Interviewer: The target is an HPt domain-containing protein from Paenibacillus, possibly just one domain of it.

Its sequence is: MDQTPIKVWVDEDIAELIPGYMERRRVDLVMISEALQVEDFEKIMVIGHSMKGSGGGYGFPFISEIGRELEGHVVLKNAEGIILCRDLLEYYIRHLDILVKPSER

The starting design, an 85-residue minibinder, is: GSKRKVDKEKVEKLFRKVRREFLAIGRDGGIEDDPEWLRLRARFEAAFEKVKAIPVGEGDDEKFALATLAFELKSDAKDLVKRKQ

Predicted complex (target, then binder):
């Protein structure tokens, strides 16, 4: 497992929103696991849609990619694929090093 | 923990930038008269009006949720253009 931080530069105009965004993603990790245990695929689909739709805007296109893949696995009811997406999201969040860049016009 | 502060002015600036991008998707995609796009636009404008109505220093959770919705609506507009082509 790679121990090197994943450096991501974010716009200063949205930097104050990032901690809340990441906290919600950490909640998503738990919710995906719990929903899978009871086969609540609709709940997992809602999470995947939100990740796909919001990641790029906050400066994290990889979160959008995970969300898109998660949606695909939910359609197939592929529990192993769902777990892989959850684990990848957890790894990404754990190893992020978020850097703030000045906003330019 | 840390208290999260969500600056109303920065959220409004975010909405203005995302609105410009959102409108461009509808225009460039040729769907400005499409009822589905008009519904997305109505939701976007309503979200923006909600941000403007929140008093300064209040509603941090709501401002955060509205900022996230703005990005989601833009993504939905992109998906809509793909479905219509």
């Amino acid at each position: 497992m790679d121990q090197t931080p994943i450096k991501v530069w974010v716009d200063e105009d949205i930097a104050e929103l990032i901690p809340g965004y990441m906290e919600r993603r950490r909640v998503d990790l738990v919710m995906i696991s719990e929903a899978l245990q009871v086969e609540d695929f609709e709940k997992i689909m809602v999470i995947g849609h939100s990740m796909k739709g919001s990641g790029g805007g906050y400066g994290f296109p990889f979160i959008s990619e995970i969300g898109r893949e998660l949606e695909g696995h939910v359609v197939l009811k592929n529990a192993e694929g769902i777990i892989l997406c959850r684990d990848l999201l957890e790894y990404y969040i754990r190893h992020l090093d978020i850097l703030v860049k000045p906003s330019e016009r | 923990g840390s208290k999260r502060k969500v600056d109303k002015e920065k959220v409004e600036k975010l909405f203005r930038k995302v609105r410009r991008e959102f409108l461009a998707i509808g225009r460039d995609g040729g769907i400005e008269d499409d009822p589905e796009w008009l519904r997305l636009r109505a939701r976007f404008e309503a979200a923006f009006e909600k941000v403007k109505a929140i008093p300064v220093g209040e509603g941090d959770d709501e401002k955060f949720a509205l900022a996230t919705l703005a990005f989601e609506l833009k993504s939905d507009a992109k998906d809509l253009v793909k479905r219509k082509q």

Where do they meet?

Designer: On a helical surface of the target, spanning D13 to E23 and H49 to Y58. The binder covers it with an early loop and helices 1 and 3. All structures and binding effects here come from computer prediction, not laboratory measurement.

Interviewer: What happens with S to A at position 75 plus D to Y at position 79?

Designer: That mutant ranks far worse than the start. On helix 3, S75 originally rests against target G53, and D79 forms a salt bridge with target K52. The mutant cannot be placed reliably, and neither edit can be blamed alone.

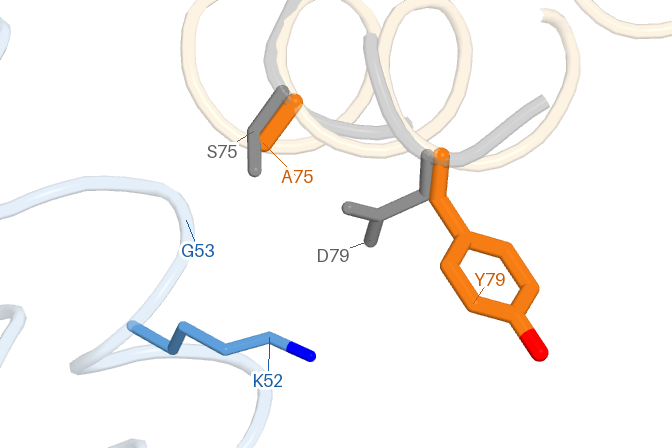
S to A at position 75 and D to Y at position 79, with old side chains gray, new ones orange, and target K52 and G53 blue. These views use one predicted model apiece and draw its polar contacts as dashes; the text goes by what most predictions agree on, which may be fewer bonds.

Interviewer: And D to E at position 79?

Designer: It scores about level with the start, which remains the current lead. The longer acid keeps the salt bridge to target K52.

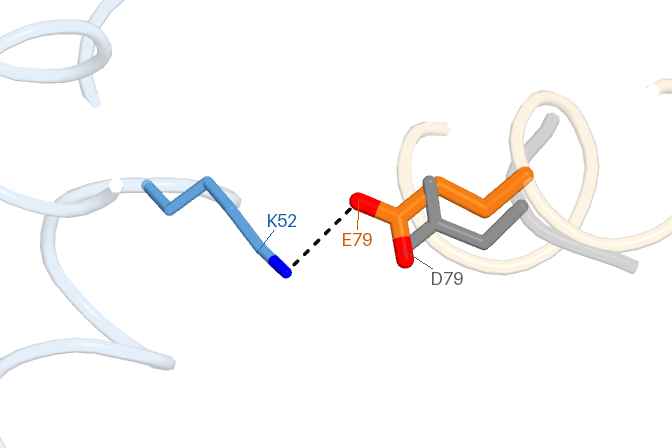
D to E at position 79, beside target K52.

Interviewer: What about F to V at position 71?

Designer: The calculation strongly disfavors it. F71, on helix 3, lies against target G57 and Y58, whereas valine yields no dependable binding arrangement. Glycine leaves room for a broad ring, which valine is probably too short to replace.

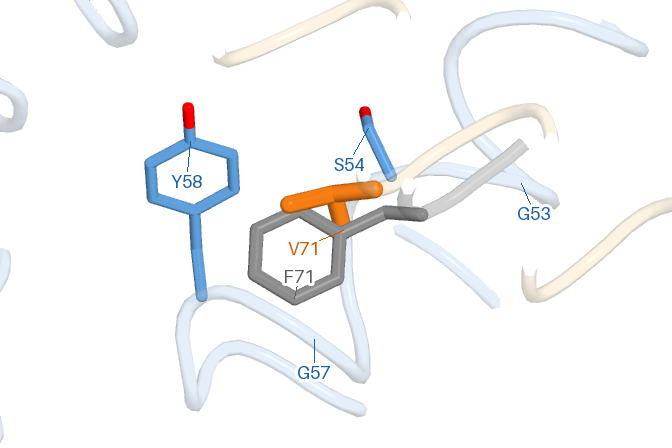
F to V at position 71, near target G57 and Y58.

Interviewer: How does K to L at position 5 fare?

Designer: The ranking hardly moves, so the edit is left out. Either loop residue only grazes target E16. Binder F64 loses contact with target Y21, at no evident cost.

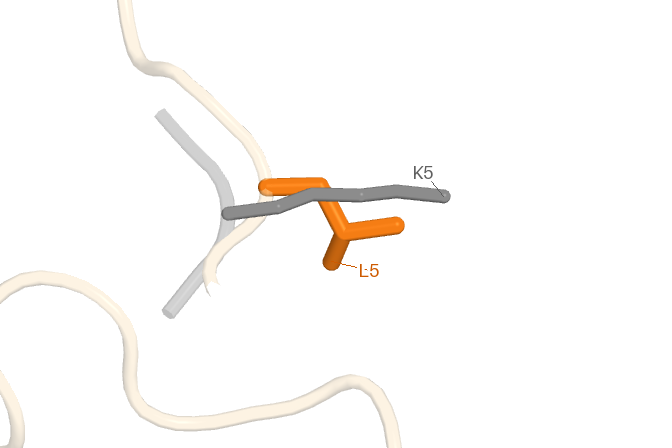
K to L at position 5, with no target residue near enough to draw.

Interviewer: Take K to R at position 10 with D to N at position 76.

Designer: Together they score far below the start. K10, on helix 1, normally pairs with target E16, while D76, on helix 3, hydrogen-bonds to target H49. The mutant's placement is too uncertain to tell which interaction suffers.

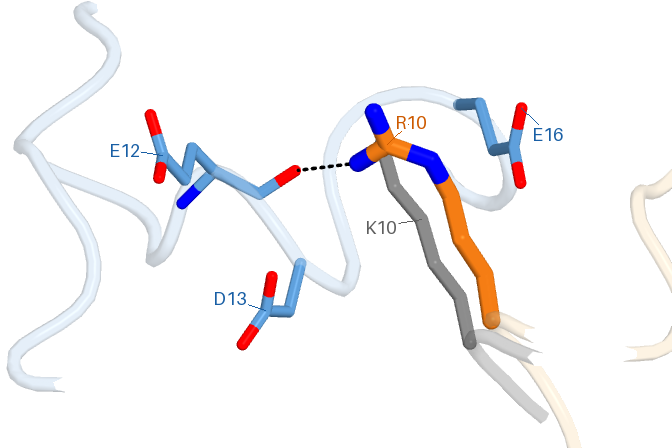
K to R at position 10, near target D13 and E16.

Interviewer: What of R to F at position 4 with D to Y at position 79?

Designer: This mutant ranks far better and becomes the current lead. In the loop, R4 touches target G20 and forms a salt bridge with E23; F4 instead spreads across target P19, G20 and E23. Y79 leans on target K52, replacing another salt bridge. Rings may cover these surfaces better, though the credit belongs to the pair.

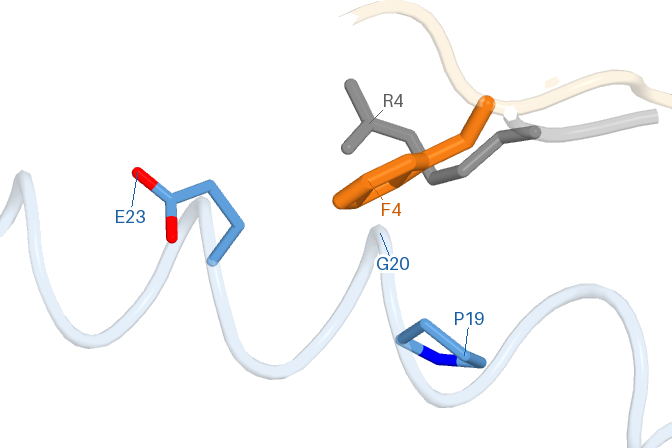
R to F at position 4, against target P19, G20 and E23.

Interviewer: From there, D to S at position 7?

Designer: It scores above the current lead and is carried forward. In that lead, loop residue D7 puts a negative charge near target E16. Neutral S7 has a backbone hydrogen bond with E16, and probably relieves the repulsion.

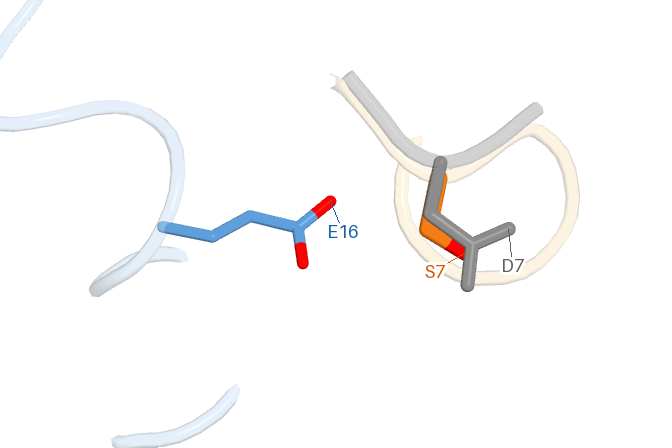
D to S at position 7, beside target E16.

Interviewer: And K to R at position 10 by itself?

Designer: It ranks worse. Arginine retains lysine's packing and salt bridge with target E16 and adds a bridge to target D13, while binder V6 also reaches E16. These contacts don't explain the decline.

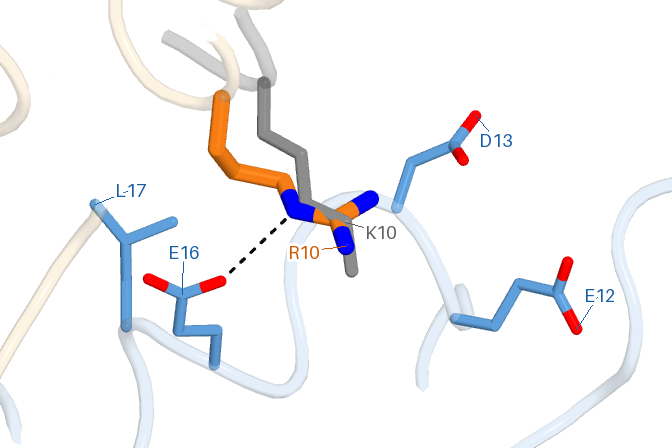
K to R at position 10, near target D13, E16 and L17.

Interviewer: What does S to Q at position 75 do?

Designer: The mutant scores far below the current lead. Glutamine still touches target G53, but binder D76 loses its hydrogen bond to target H49. The longer side chain may crowd a close approach between helices.

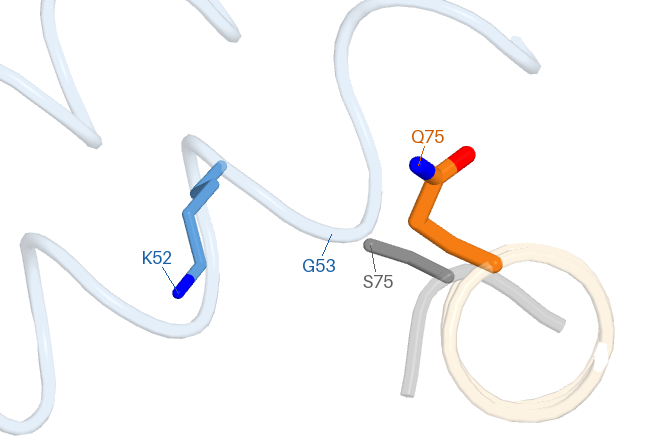
S to Q at position 75, beside target K52 and G53.

Interviewer: Consider E to K at position 72 with D to L at position 76.

Designer: That combination is heavily disfavored by the calculation. These helix 3 acids hydrogen-bond to target S50 and H49 respectively, and no trustworthy complex emerges after their replacement. Neither new side chain can accept a hydrogen bond, a plausible cause, though their effects aren't separated.

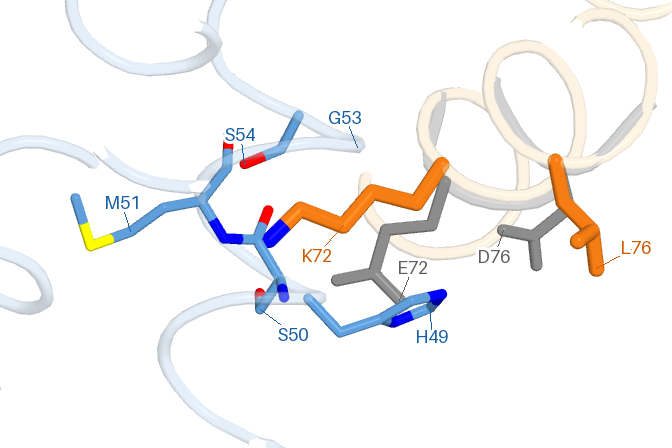
E to K at position 72 and D to L at position 76, overlaid on the earlier design's pose near target H49, S50 and G53.

Interviewer: How about F to V at position 4 with K to R at position 10?

Designer: It ranks far worse. R10 again bridges to target D13 and E16, while V4 keeps target G20 but loses P19 and E23. Since arginine alone costs less on the same lead, the ring's wider reach appears to matter.

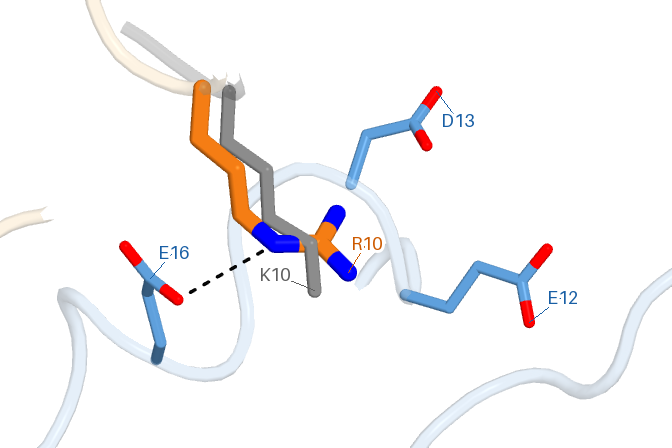
K to R at position 10, with target E12, D13 and E16.

Interviewer: And F to Q at position 64?

Designer: The calculation strongly favors it, making this the current lead. F64, on helix 3, sits against target L17, G20 and Y21. Glutamine keeps the G20 contact and hydrogen-bonds to the target's L17 backbone and Y58, while binder F71 gains contact with target I14. The amide seems to satisfy polar groups that phenylalanine cannot.

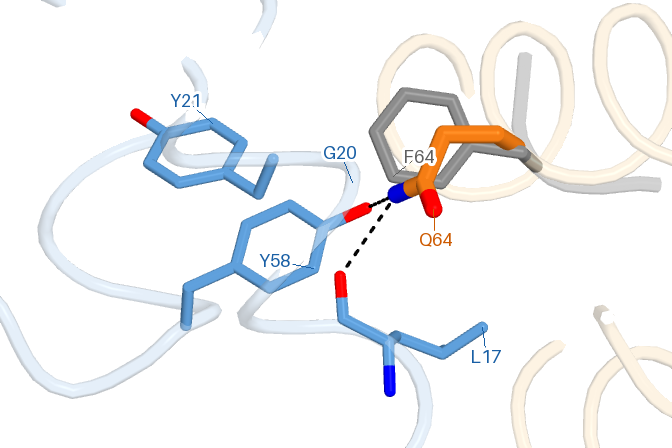
F to Q at position 64, among target L17, G20, Y21 and Y58.

Interviewer: What comes of V to N at position 6 with A to W at position 67?

Designer: They score far below the current lead. On helix 3, A67 only brushes target L17 and Y58, whereas tryptophan presses on target I14 and L17. In the loop, however, N6 loses valine's hold on L17, and F4 leaves target P19, G20 and E23. Either edit might dislodge the loop.

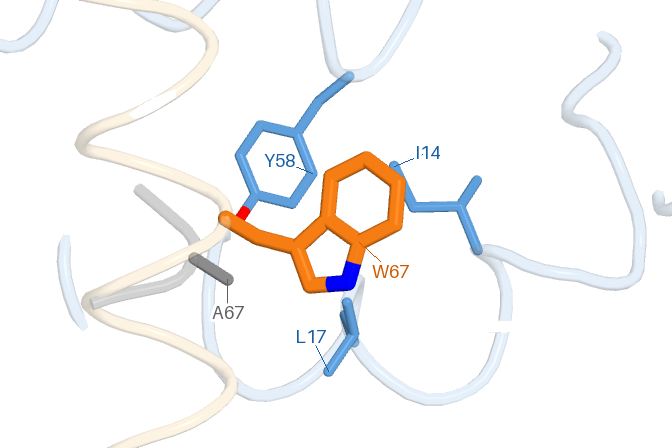
A to W at position 67, near target I14, L17 and Y58.

Interviewer: What about E to Y at position 72?

Designer: That ranks far worse. Glutamate hydrogen-bonds to target S50 and nestles against S50 and G53; tyrosine meets target H49 instead, perhaps being too bulky for the original spot. Binder F71 also loses target I14.

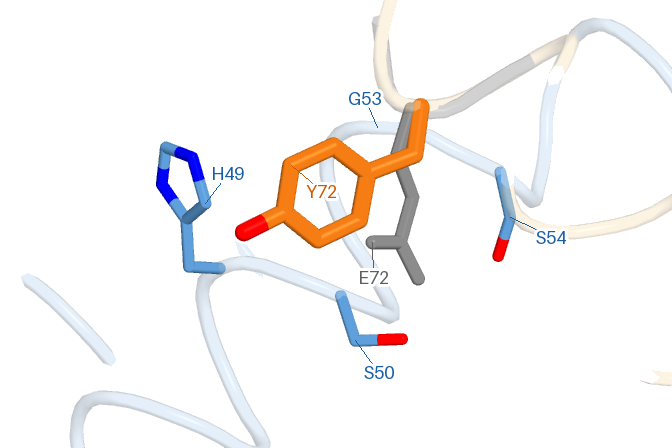
E to Y at position 72, near target H49, S50 and G53.

Interviewer: And E to S at position 72?

Designer: It scores below the current lead, though less severely. Serine keeps target G53 but seems too short to bond with S50. Again, binder F71 parts from target I14.

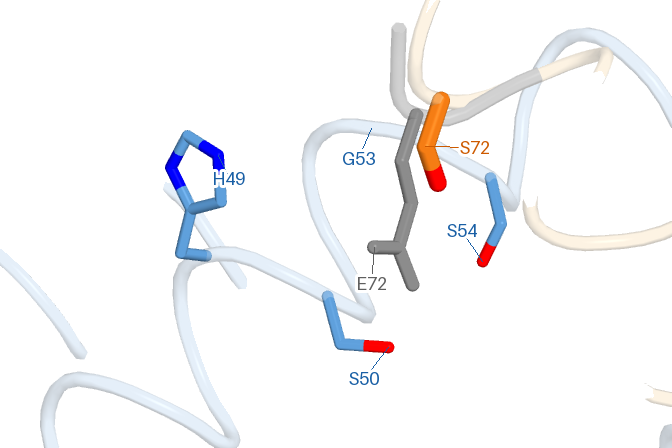
E to S at position 72, beside target S50 and G53.

Interviewer: How does S to K at position 7 compare?

Designer: It ranks about the same, so serine stays. Lysine rests against target E16 without the backbone hydrogen bond, suggesting that bond is dispensable.

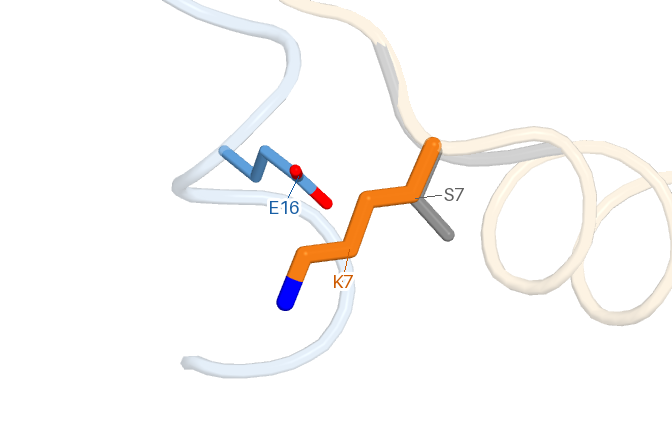
S to K at position 7, next to target E16.

Interviewer: And S to Q at position 7?

Designer: The calculation shows no real preference, and serine is retained. Glutamine keeps the backbone bond and adds packing against target E16. With serine, lysine and glutamine ranking alike, avoiding negative charge looks like the main requirement.

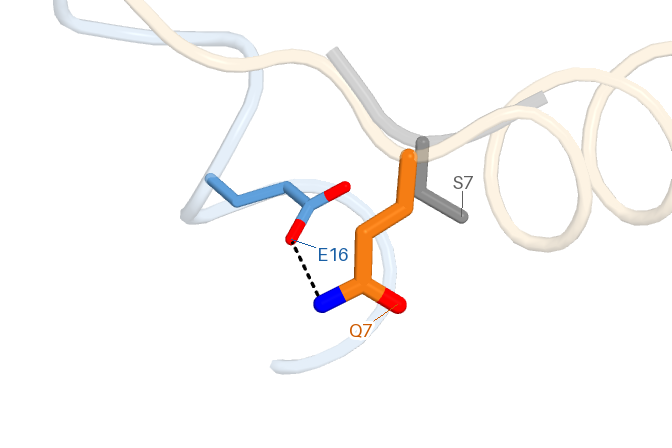
S to Q at position 7, alongside target E16.

Interviewer: Which design ranks best overall?

Designer: The one combining R to F at position 4, D to S at position 7, F to Q at position 64 and D to Y at position 79. It scores far above the start, with a confidently predicted interface.

Its sequence is: GSKFKVSKEKVEKLFRKVRREFLAIGRDGGIEDDPEWLRLRARFEAAFEKVKAIPVGEGDDEKQALATLAFELKSDAKYLVKRKQ

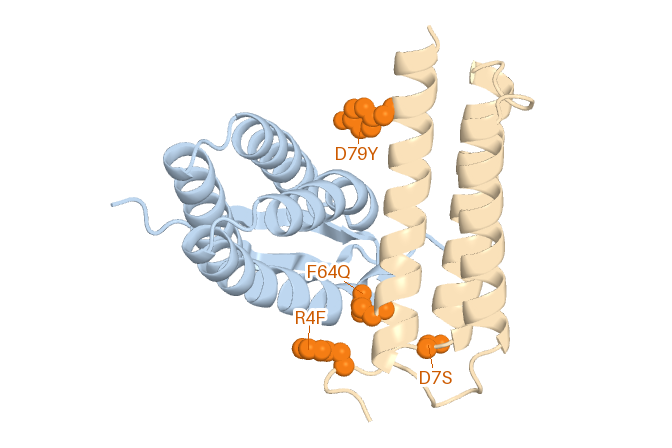
The whole final complex, with the target pale blue, the binder pale orange and side chains that differ from the start as orange spheres.

Interviewer: So what does this target want from a binder?

Designer: In the loop, the predictions favor a ring at position 4 over target P19, G20 and E23, and a nonacidic residue at 7. The best design also keeps V6 against target L17 and, on helix 1, K10 and K13 paired with target E16 and D13.

On helix 3, they favor an amide at 64 for the target's L17 backbone and Y58, a ring at 71 over target G57 and Y58, glutamate at 72 reaching target S50, and a small serine at 75 against target G53. T68 and D76 hydrogen-bond to target Y58 and H49, and Y79 meets target K52, though their individual worth is unresolved.

They disfavor shrinking the rings at 4 and 71, adding bulk at 72 or 75, shortening 72, and arginine at 10. Extra contacts alone do not ensure better predicted binding, especially when existing ones are displaced.